Interviewer: The target is a YopX protein domain-containing protein from Bacillus: MRDKNGNTVELGNTIRFDEDHFGVGRERTVVTRFDGELGFEAYPNKSKEVIGLKHWQDEFEIVS

The starting antibody Fv is: VH: EVQLQQSGPGLVKPSQTLSLTCAISGDSLSSSNSILNWIRQSPSRGLEWLGRTPNDDDDTNDYAVSVKSRITINPDTSKNQFSLQLNSVTPEDTAVYYCARVPAFDRDPGEKRRKDVWGQGTMVTVSS VL: QAVVTQPASVSGSPGQSITISCTGTSSDPRIGYAISWYQQHPGKAPKLIIYEVDRRPSGISYRFSGSKSGNTASLTISGLQAEDEANYYCSSRRKTISFGGGTKVTVL

This is the structural model for those sequences.
């Protein structure tokens, strides 16, 4: 899994999306989801919804 | 097997409140996989997502913009049910209403989340 | 305000492959990130066949596949069968969920 700049994405990274797709900010922490893949919470900190990163790689970059 | 059973009146007068209930069997509403939705369908609008059970403390995106001022969706874990209330209905709200569990991408694994579940649908007509 | 656009109809012969498109509008060209596809036969509730662009729920035939390229997501039905004749809807997930207008698939 790589970000839009080709950098390897790891669990616990902070990523920033190009746009605020969910109306609650552009930054997320990379987590694992039920299928073992890397994802992110749709809403930071309390979301039951975790979205997979596979189809977002052109839309985010690692920031920390 | 998880099933969703809908109930509620099929005829509602304009300006009244449309109220529907969806009962869950074969699973618990309190389980971590229960993001549950109301979706409606009419010939003129096709499929329209209305909203979902609360996902977290932030409800900004729990409801479709088109109905956000008029809609409430409430889970009731003690009855293993969730409800839809749509206030101030007009004939434009005439539709078949579905409750549904679409893929919940939560953190807990389980075979139940690999398959969507839909209620049987309730035809609601808004007319005088 | 429709976020995604589908063709009204697509047809194919038994055994062929067909593809249904789901395209973002000029006002929201970034479709393809959280796309789902639903099949609906007359008088029935919709049924999820693809989610997150290309993932099949448990029990969905491998004949159904999803993809995206640029601003367009696609559902492909290979080995077309009579039972595939239905309406097909894409949906896009952003702040909220929006459905496309639906595509009627006819098996000739």
């Amino acid at each position: 899994m790589r970000d839009k700049n080709g950098n390897t994405v790891e669990l616990g990274n902070t990523i920033r999306f190009d746009e605020d797709h969910f109306g609650v900010g552009r930054e997320r922490t990379v987590v694992t989801r039920f299928d073992g893949e890397l994802g992110f919470e749709a809403y930071p900190n309390k979301s039951k919804e975790v979205i997979g990163l596979k189809h977002w790689q052109d839309e985010f970059e690692i920031v920390s | 097997e998880v099933q969703l059973q809908q109930s509620g009146p099929g005829l509602v007068k304009p300006s009244q409140t449309l109220s529907l209930t969806c009962a869950i069997s074969g699973d618990s509403l309190s389980s971590s996989n229960s993001i549950l939705n109301w979706i409606r369908q009419s010939p003129s609008r096709g499929l329209e997502w209305l909203g979902r059970t609360p996902n977290d403390d932030d409800d900004t995106n729990d409801y479709a913009v088109s109905v956000k001022s008029r809609i409430t969706i409430n889970p009731d874990t003690s009855k293993n049910q969730f409800s839809l209330q749509l206030n101030s209905v007009t004939p434009e709200d005439t539709a078949v209403y579905y409750c549904a569990r679409v893929p919940a991408f939560d953190r807990d694994p389980g075979e139940k989340r690999r398959k969507d579940v839909w209620g049987q649908g309730t035809m609601v007509t808004v007319s005088s | 305000q429709a976020v995604v656009t589908q063709p009204a109809s697509v047809s194919g012969s038994p055994g062929q492959s067909i593809t249904i498109s789901c395209t973002g509008t000029s006002s929201d060209p970034r479709i393809g990130y959280a796309i789902s596809w639903y099949q609906q036969h007359p008088g029935k509730a919709p049924k999820l066949i693809i989610y997150e662009v290309d993932r099949r729920p448990s029990g969905i035939s491998y004949r159904f596949s999803g993809s995206k390229s640029g601003n367009t997501a696609s559902l492909t039905i290979s080995g077309l069968q009579a039972e595939d004749e239905a309406n097909y809807y894409c949906s896009s997930r952003r702040k909220t969920i929006s459905f496309g207008g639906g595509t009627k698939v006819t098996v000739l």

Designer: All the structures and outcomes here are computed predictions, judged at the interface rather than measured.

Interviewer: With each chain numbered sequentially, H: and L: marking the heavy and light chains and target residues unprefixed, the first mutation is H:D108G. This CDR-H3 aspartate grazes F34. What happens?

Designer: It ranks lower, so the starting sequence remains the working design. The antibody shifts on the target, and the glycine just reaches K48 and E49. These faint contacts don't explain the loss.

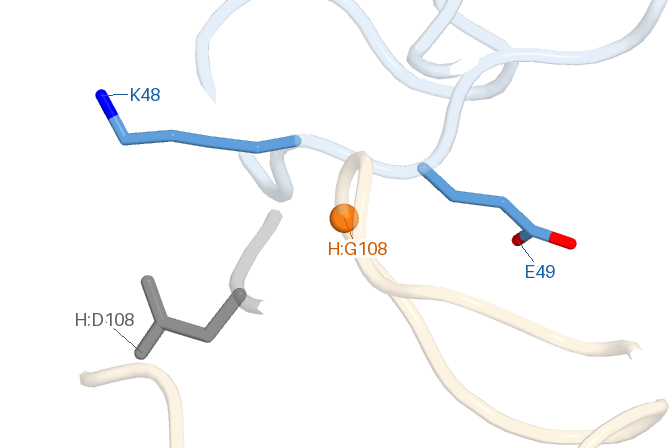
H:D108G near K48 and E49, with the old binder overlaid on the new pose, the old side chain gray, the new residue orange and the target's residues blue. These views use one predicted model apiece and draw its polar contacts as dashes; only those that persist from model to model count as bonds in the text.

Interviewer: Round two combines H:R52I, H:R107G and L:D54H. H:R52 hydrogen-bonds to Y43 and forms a salt bridge with E49. H:R107 pairs with E41 and rests on V50, while L:D54 pairs with K54 and hydrogen-bonds to H55.

Designer: That is a large predicted loss, and the mutations are dropped. The variant can't be placed reliably on the target. Removing several charge pairs at once is a plausible cause, but no single mutation can be blamed.

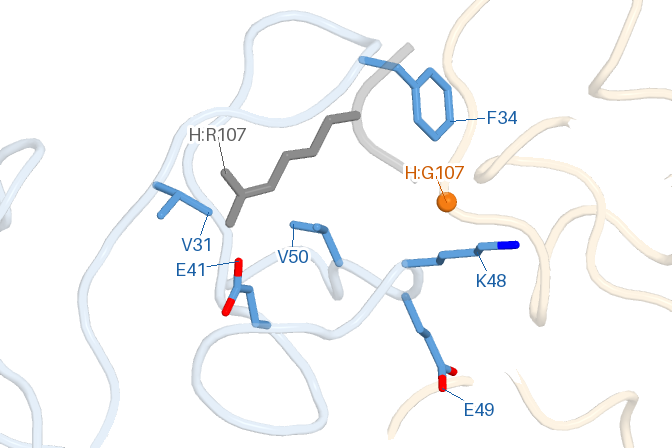
H:R107G overlaid on the earlier pose, near E41, K48 and V50.

Interviewer: What about H:D56N, H:R107L and L:D54M? H:D56 lies against K46, and the other two hold those salt bridges to E41 and K54.

Designer: This also ranks far lower, with no dependable placement. Leucine and methionine offer bulk but cannot pair with a charge, which may be the problem.

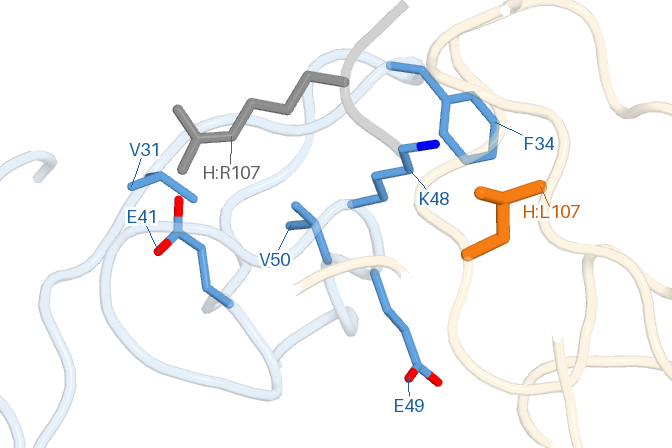
H:R107L overlaid on the earlier pose, near V31, E41 and V50.

Interviewer: Next come L:Y51I and L:E52G. The framework tyrosine brushes F34. The CDR-L2 glutamate forms a salt bridge with R33 and a hydrogen bond to the backbone of G52.

Designer: The predicted loss is large, and the pose is uncertain. Glycine has no side chain to make either of the glutamate's bonds, though the tyrosine mutation could contribute too.

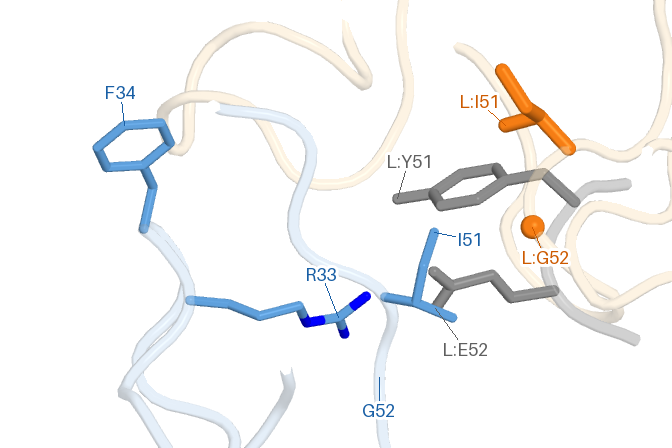
L:E52G and L:Y51I with R33, F34, I51 and G52.

Interviewer: Round five has H:R52K, H:A104N and H:R107L. The arginines hold Y43 and E49, and E41 and V50, respectively, while the alanine has no consistent contact. How does it fare?

Designer: It ranks lower, so the working design stays. No trustworthy pose emerges to explain why. Lysine keeps arginine's charge but not its hydrogen-bonding geometry, and leucine keeps neither, so either swap might matter.

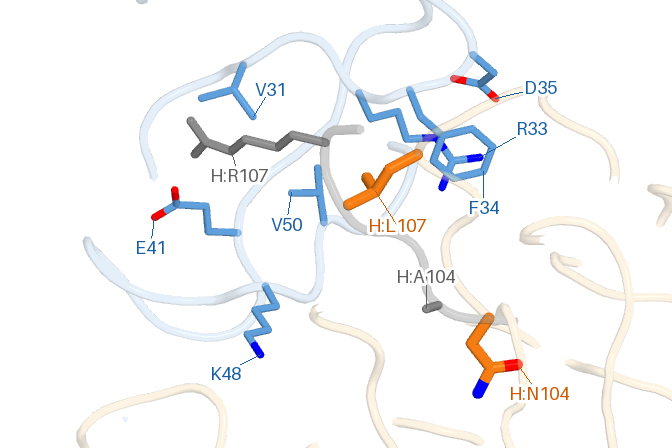
H:R107L and H:A104N overlaid on the earlier pose, near F34, E41, K48 and V50.

Interviewer: And H:F105G alone? This CDR-H3 phenylalanine leans on F34, and its backbone hydrogen-bonds with the backbone of V50.

Designer: It gives a predicted gain and becomes the working design. The glycine only skims K48, E49 and V50. Elsewhere, H:N55 now meets Y43 and hydrogen-bonds to E49, and L:Y33 reaches F17. Losing the ring and freeing the backbone may let the other loops settle more favorably.

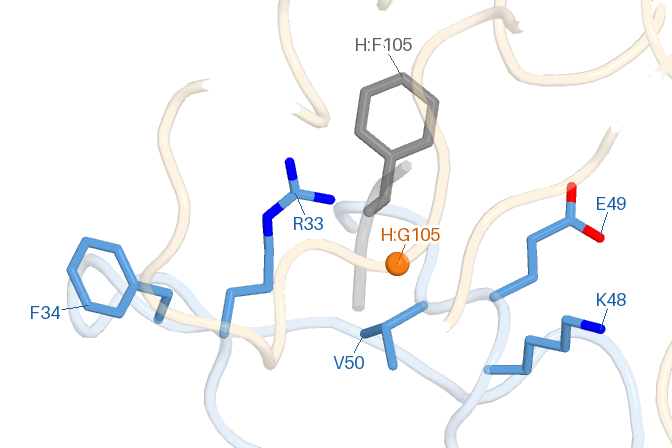
H:F105G with R33, F34, K48, E49 and V50.

Interviewer: From there, take H:D57H, H:G105S and L:D54M. H:D57 grazes K46, and H:G105 has those light contacts. L:D54 pairs with K54 while resting on and hydrogen-bonding to H55.

Designer: The combination ranks far lower and is set aside. The histidine still grazes K46. The serine hydrogen-bonds to R33 and the V50 backbone and sits against V50, while the methionine keeps only the packing with H55. H:N55 loses its new contacts, and L:E52 its bond to G52. Those losses probably outweigh what serine adds.

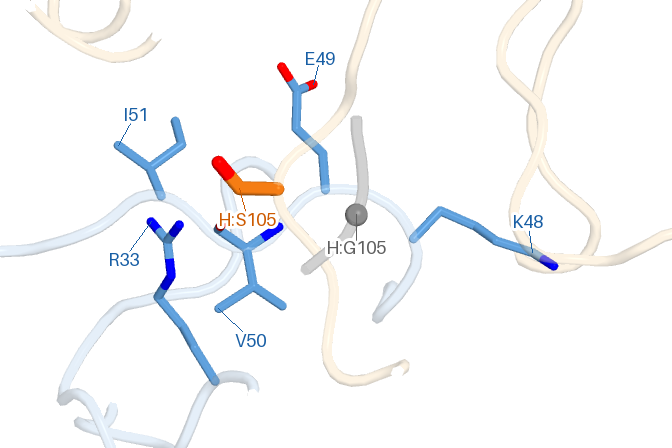
H:G105S with R33, K48, E49, V50 and I51.

Interviewer: Round eight pairs H:N33L with L:D54R. The CDR-H1 asparagine lies against K48, and the aspartate holds K54 and H55.

Designer: A large predicted loss follows, without a reliable pose. Arginine would put a positive charge beside K54, so repulsion is a reasonable guess, although the leucine's part can't be separated.

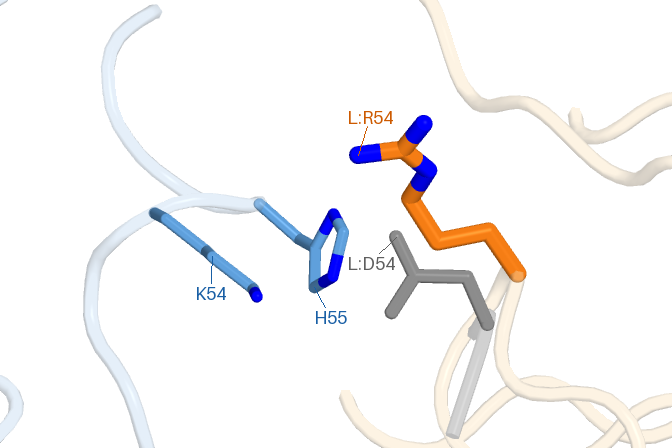
L:D54R with K54 and H55.

Interviewer: How about H:I35L, H:A104R and L:I35V? H:I35 rests on K48, H:A104 just reaches that lysine, and L:I35 brushes W56.

Designer: They rank lower and aren't kept. Neither the leucine nor the valine holds a steady contact, and the arginine only skims K48 and E49. H:D59 gains contact with S47, but H:N55 loses Y43 and E49, and L:R94 its hydrogen bond to H21. The altered side-chain shapes may unsettle neighboring loops.

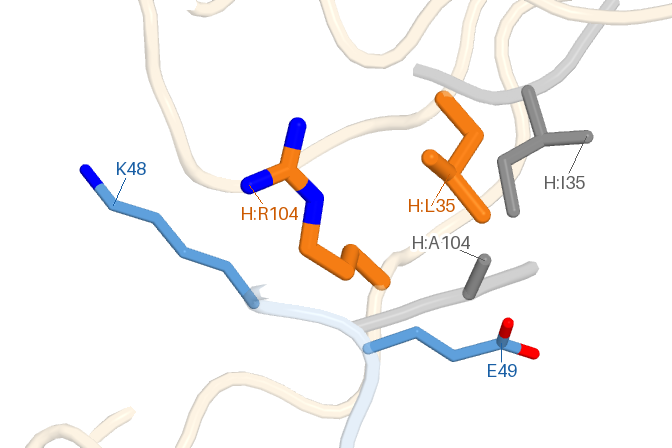
H:A104R and H:I35L with K48 and E49.

Interviewer: Round ten brings L:G32A and L:E52M. The glycine lightly touches W56, and the glutamate bonds with R33 and the G52 backbone.

Designer: The variant ranks far lower and can't be positioned with confidence. Methionine is roughly glutamate's length but lacks its carboxylate. Together with round four, this suggests that the acid matters, though both rounds include another mutation.

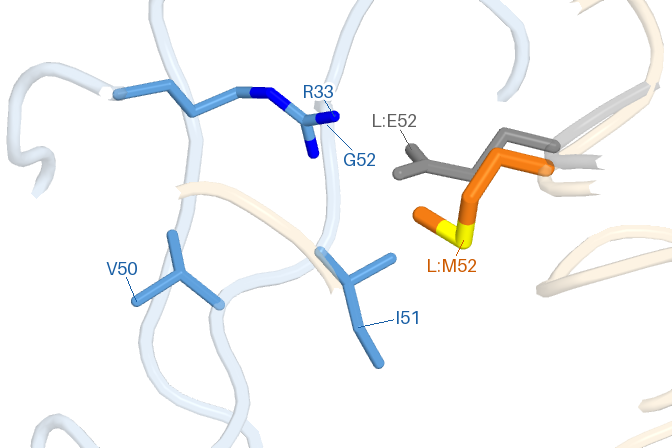
L:E52M overlaid on the earlier pose, near R33, I51 and G52.

Interviewer: Then H:P54F with L:R55E. The proline's backbone hydrogen-bonds to K48. The arginine forms salt bridges with D35 and E37 but sits near the positive R33.

Designer: This ranks higher, and both mutations join the working design. The pose shifts, and the phenylalanine lies against Y43 and K46. The glutamate pairs with R33 and K54, though it is near the negative D35. H:I35 gains Y43 and S47, and H:T60 hydrogen-bonds to K46, while H:R52 loses its salt bridge to E49 and H:N55 loses Y43 and E49. Aromatic packing, the reversed charge or both could account for the gain.

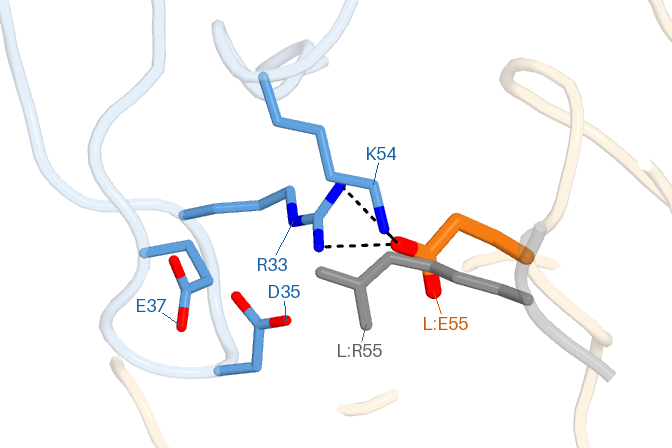
L:R55E with R33, D35, E37 and K54.

Interviewer: What does H:E111I do? That CDR-H3 glutamate makes only glancing contact with F34.

Designer: The ranking is about unchanged, and the mutation isn't carried forward. Isoleucine does settle against F34, as suits a nonpolar side chain, but that contact seems to add little.

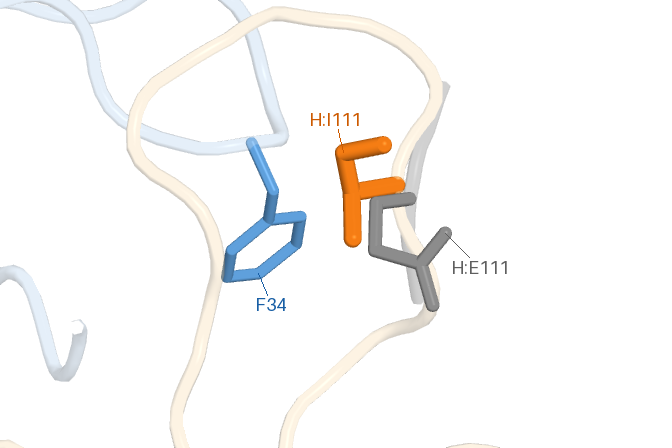
H:E111I with F34.

Interviewer: And L:Y51W, at the framework tyrosine that brushes F34?

Designer: That one is a predicted loss, so tyrosine stays. The larger ring still only brushes F34, and H:G105 gains a backbone hydrogen bond with V50. The contacts offer no clear cause.

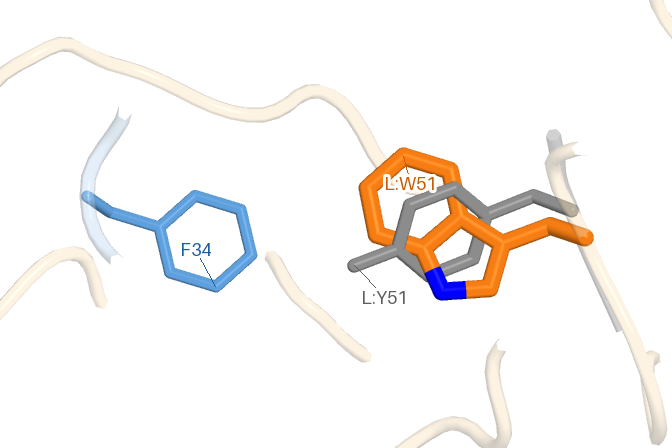
L:Y51W with F34.

Interviewer: Round fourteen is H:T60V. This CDR-H2 threonine lies against K46 and hydrogen-bonds to it.

Designer: It ranks about level, and threonine is retained. Valine has a similar shape without the hydroxyl and hardly reaches K46, so that hydrogen bond appears dispensable.

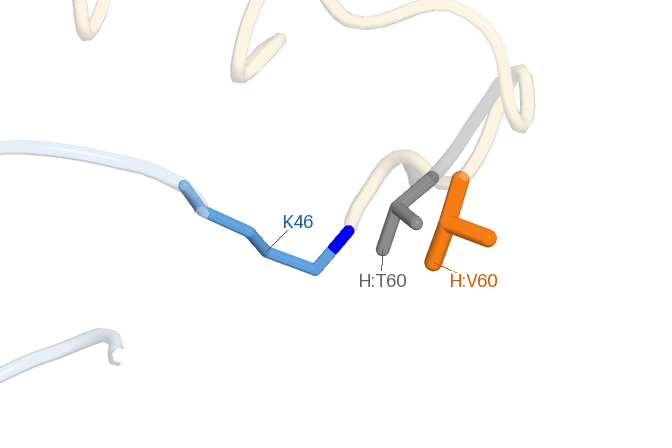
H:T60V with K46.

Interviewer: Now H:D56Y, H:R107P and H:G110E. The aspartate pairs with K46, the arginine pairs with E41 and rests on V31, and the glycine grazes F34.

Designer: Together they give a predicted gain, and all three enter the working design. The tyrosine lies along N45 and K46, the proline meets K48, and the glutamate has no consistent contact. L:R93 gains a hydrogen bond to Y43, while H:T60 loses its bond to K46. Rings can pack against a lysine's hydrocarbon stem, which may repay the lost salt bridges, but the credit can't be divided. Evidently H:R107 is replaceable in this setting.

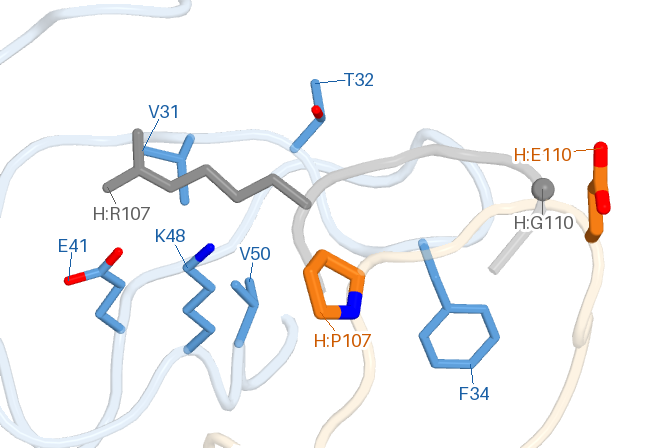
H:R107P and H:G110E near V31, F34, E41 and K48.

Interviewer: What of H:I35D, where the CDR-H1 isoleucine sits against Y43 and S47?

Designer: There is no clear predicted gain or loss, and isoleucine stays. The aspartate lies near the like-charged E49. L:R93 loses its salt bridge to E49, H:Y56 loses N45, and L:A34 loses F22. Meanwhile, the H:A104 backbone bonds to E49, and H:D106 meets R33 in a salt bridge. The changes may simply cancel.

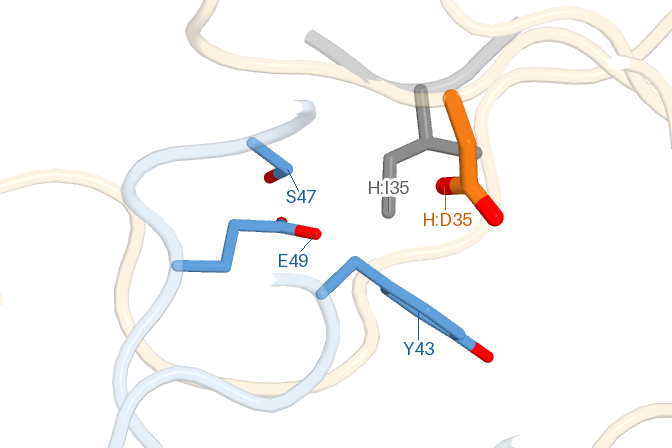
H:I35D with Y43, S47 and E49.

Interviewer: Round seventeen combines H:D58G, H:D106N and L:K95R. H:D58 has no stable contact, and H:D106 skims F34. L:K95 rests on G23 and shares a backbone hydrogen bond with H21.

Designer: The set ranks lower and is dropped. The glycine still has no stable contact. The asparagine meets R33 and F34 and bonds backbone to backbone with V50. The arginine keeps the lysine's contacts and adds F22, which L:A34 loses. It may be displacing a better-fitting contact, but the cause is unclear.

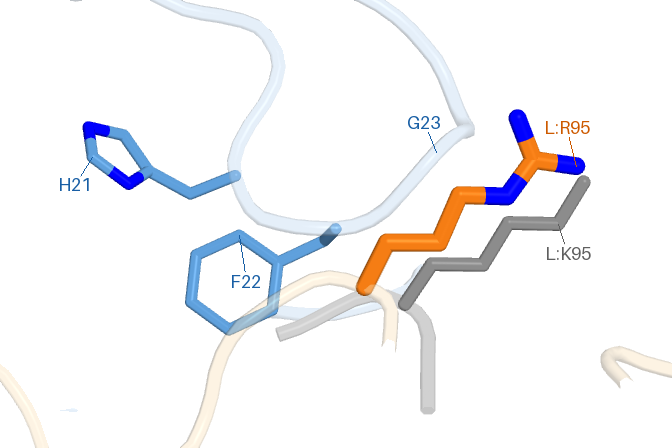
L:K95R with H21, F22 and G23.

Interviewer: Which design comes out best overall?

Designer: The working design from round fifteen, which ranks far higher than the start. It carries H:P54F, H:D56Y, H:F105G, H:R107P, H:G110E and L:R55E, and its interface is predicted with confidence.

Its sequence is: VH: EVQLQQSGPGLVKPSQTLSLTCAISGDSLSSSNSILNWIRQSPSRGLEWLGRTFNYDDDTNDYAVSVKSRITINPDTSKNQFSLQLNSVTPEDTAVYYCARVPAGDPDPEEKRRKDVWGQGTMVTVSS VL: QAVVTQPASVSGSPGQSITISCTGTSSDPRIGYAISWYQQHPGKAPKLIIYEVDERPSGISYRFSGSKSGNTASLTISGLQAEDEANYYCSSRRKTISFGGGTKVTVL

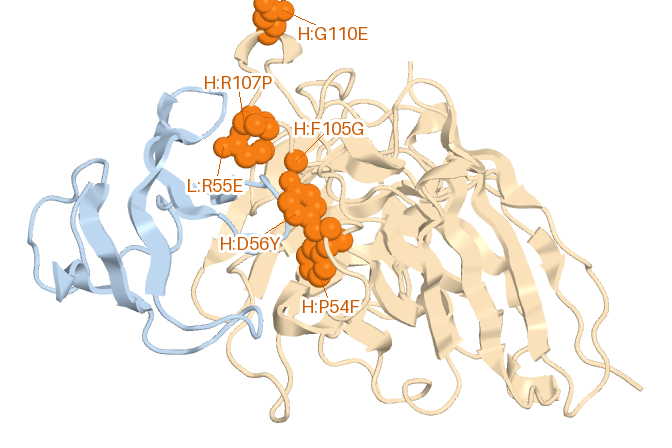
The whole final complex, with the target pale blue, the binder pale orange and the side chains that differ from the start as orange spheres.

Interviewer: So what does this target want from a binder?

Designer: The predictions favor an acidic CDR-L2, with L:E52, L:D54 and L:E55 facing R33, K54 and H55. Every round that replaces L:E52 or L:D54 is a large predicted loss, although neither is mutated alone.

Around Y43, N45, K46 and K48, they favor rings and nonpolar packing from H:F54, H:Y56 and H:P107, each of which arrives alongside other mutations. At H:105 they favor glycine, the only gain traced to a single mutation.

The light chain supplies much of the remaining modelled interface. L:R30 pairs with E19 and E59, L:R94 with E19, and L:R93 with E49, while the aromatic L:Y33 lies against H21, W56 and E59. No round varies those four positions.

The predictions argue against neutral or positive replacements for L:E52 and L:D54, and against tryptophan at L:51. They also discourage adding contacts for their own sake. Extra packing on F34 brings no gain, and backbone pairing of H:105 or H:106 with V50 repeatedly accompanies the lower-ranked design, without being shown to cause it.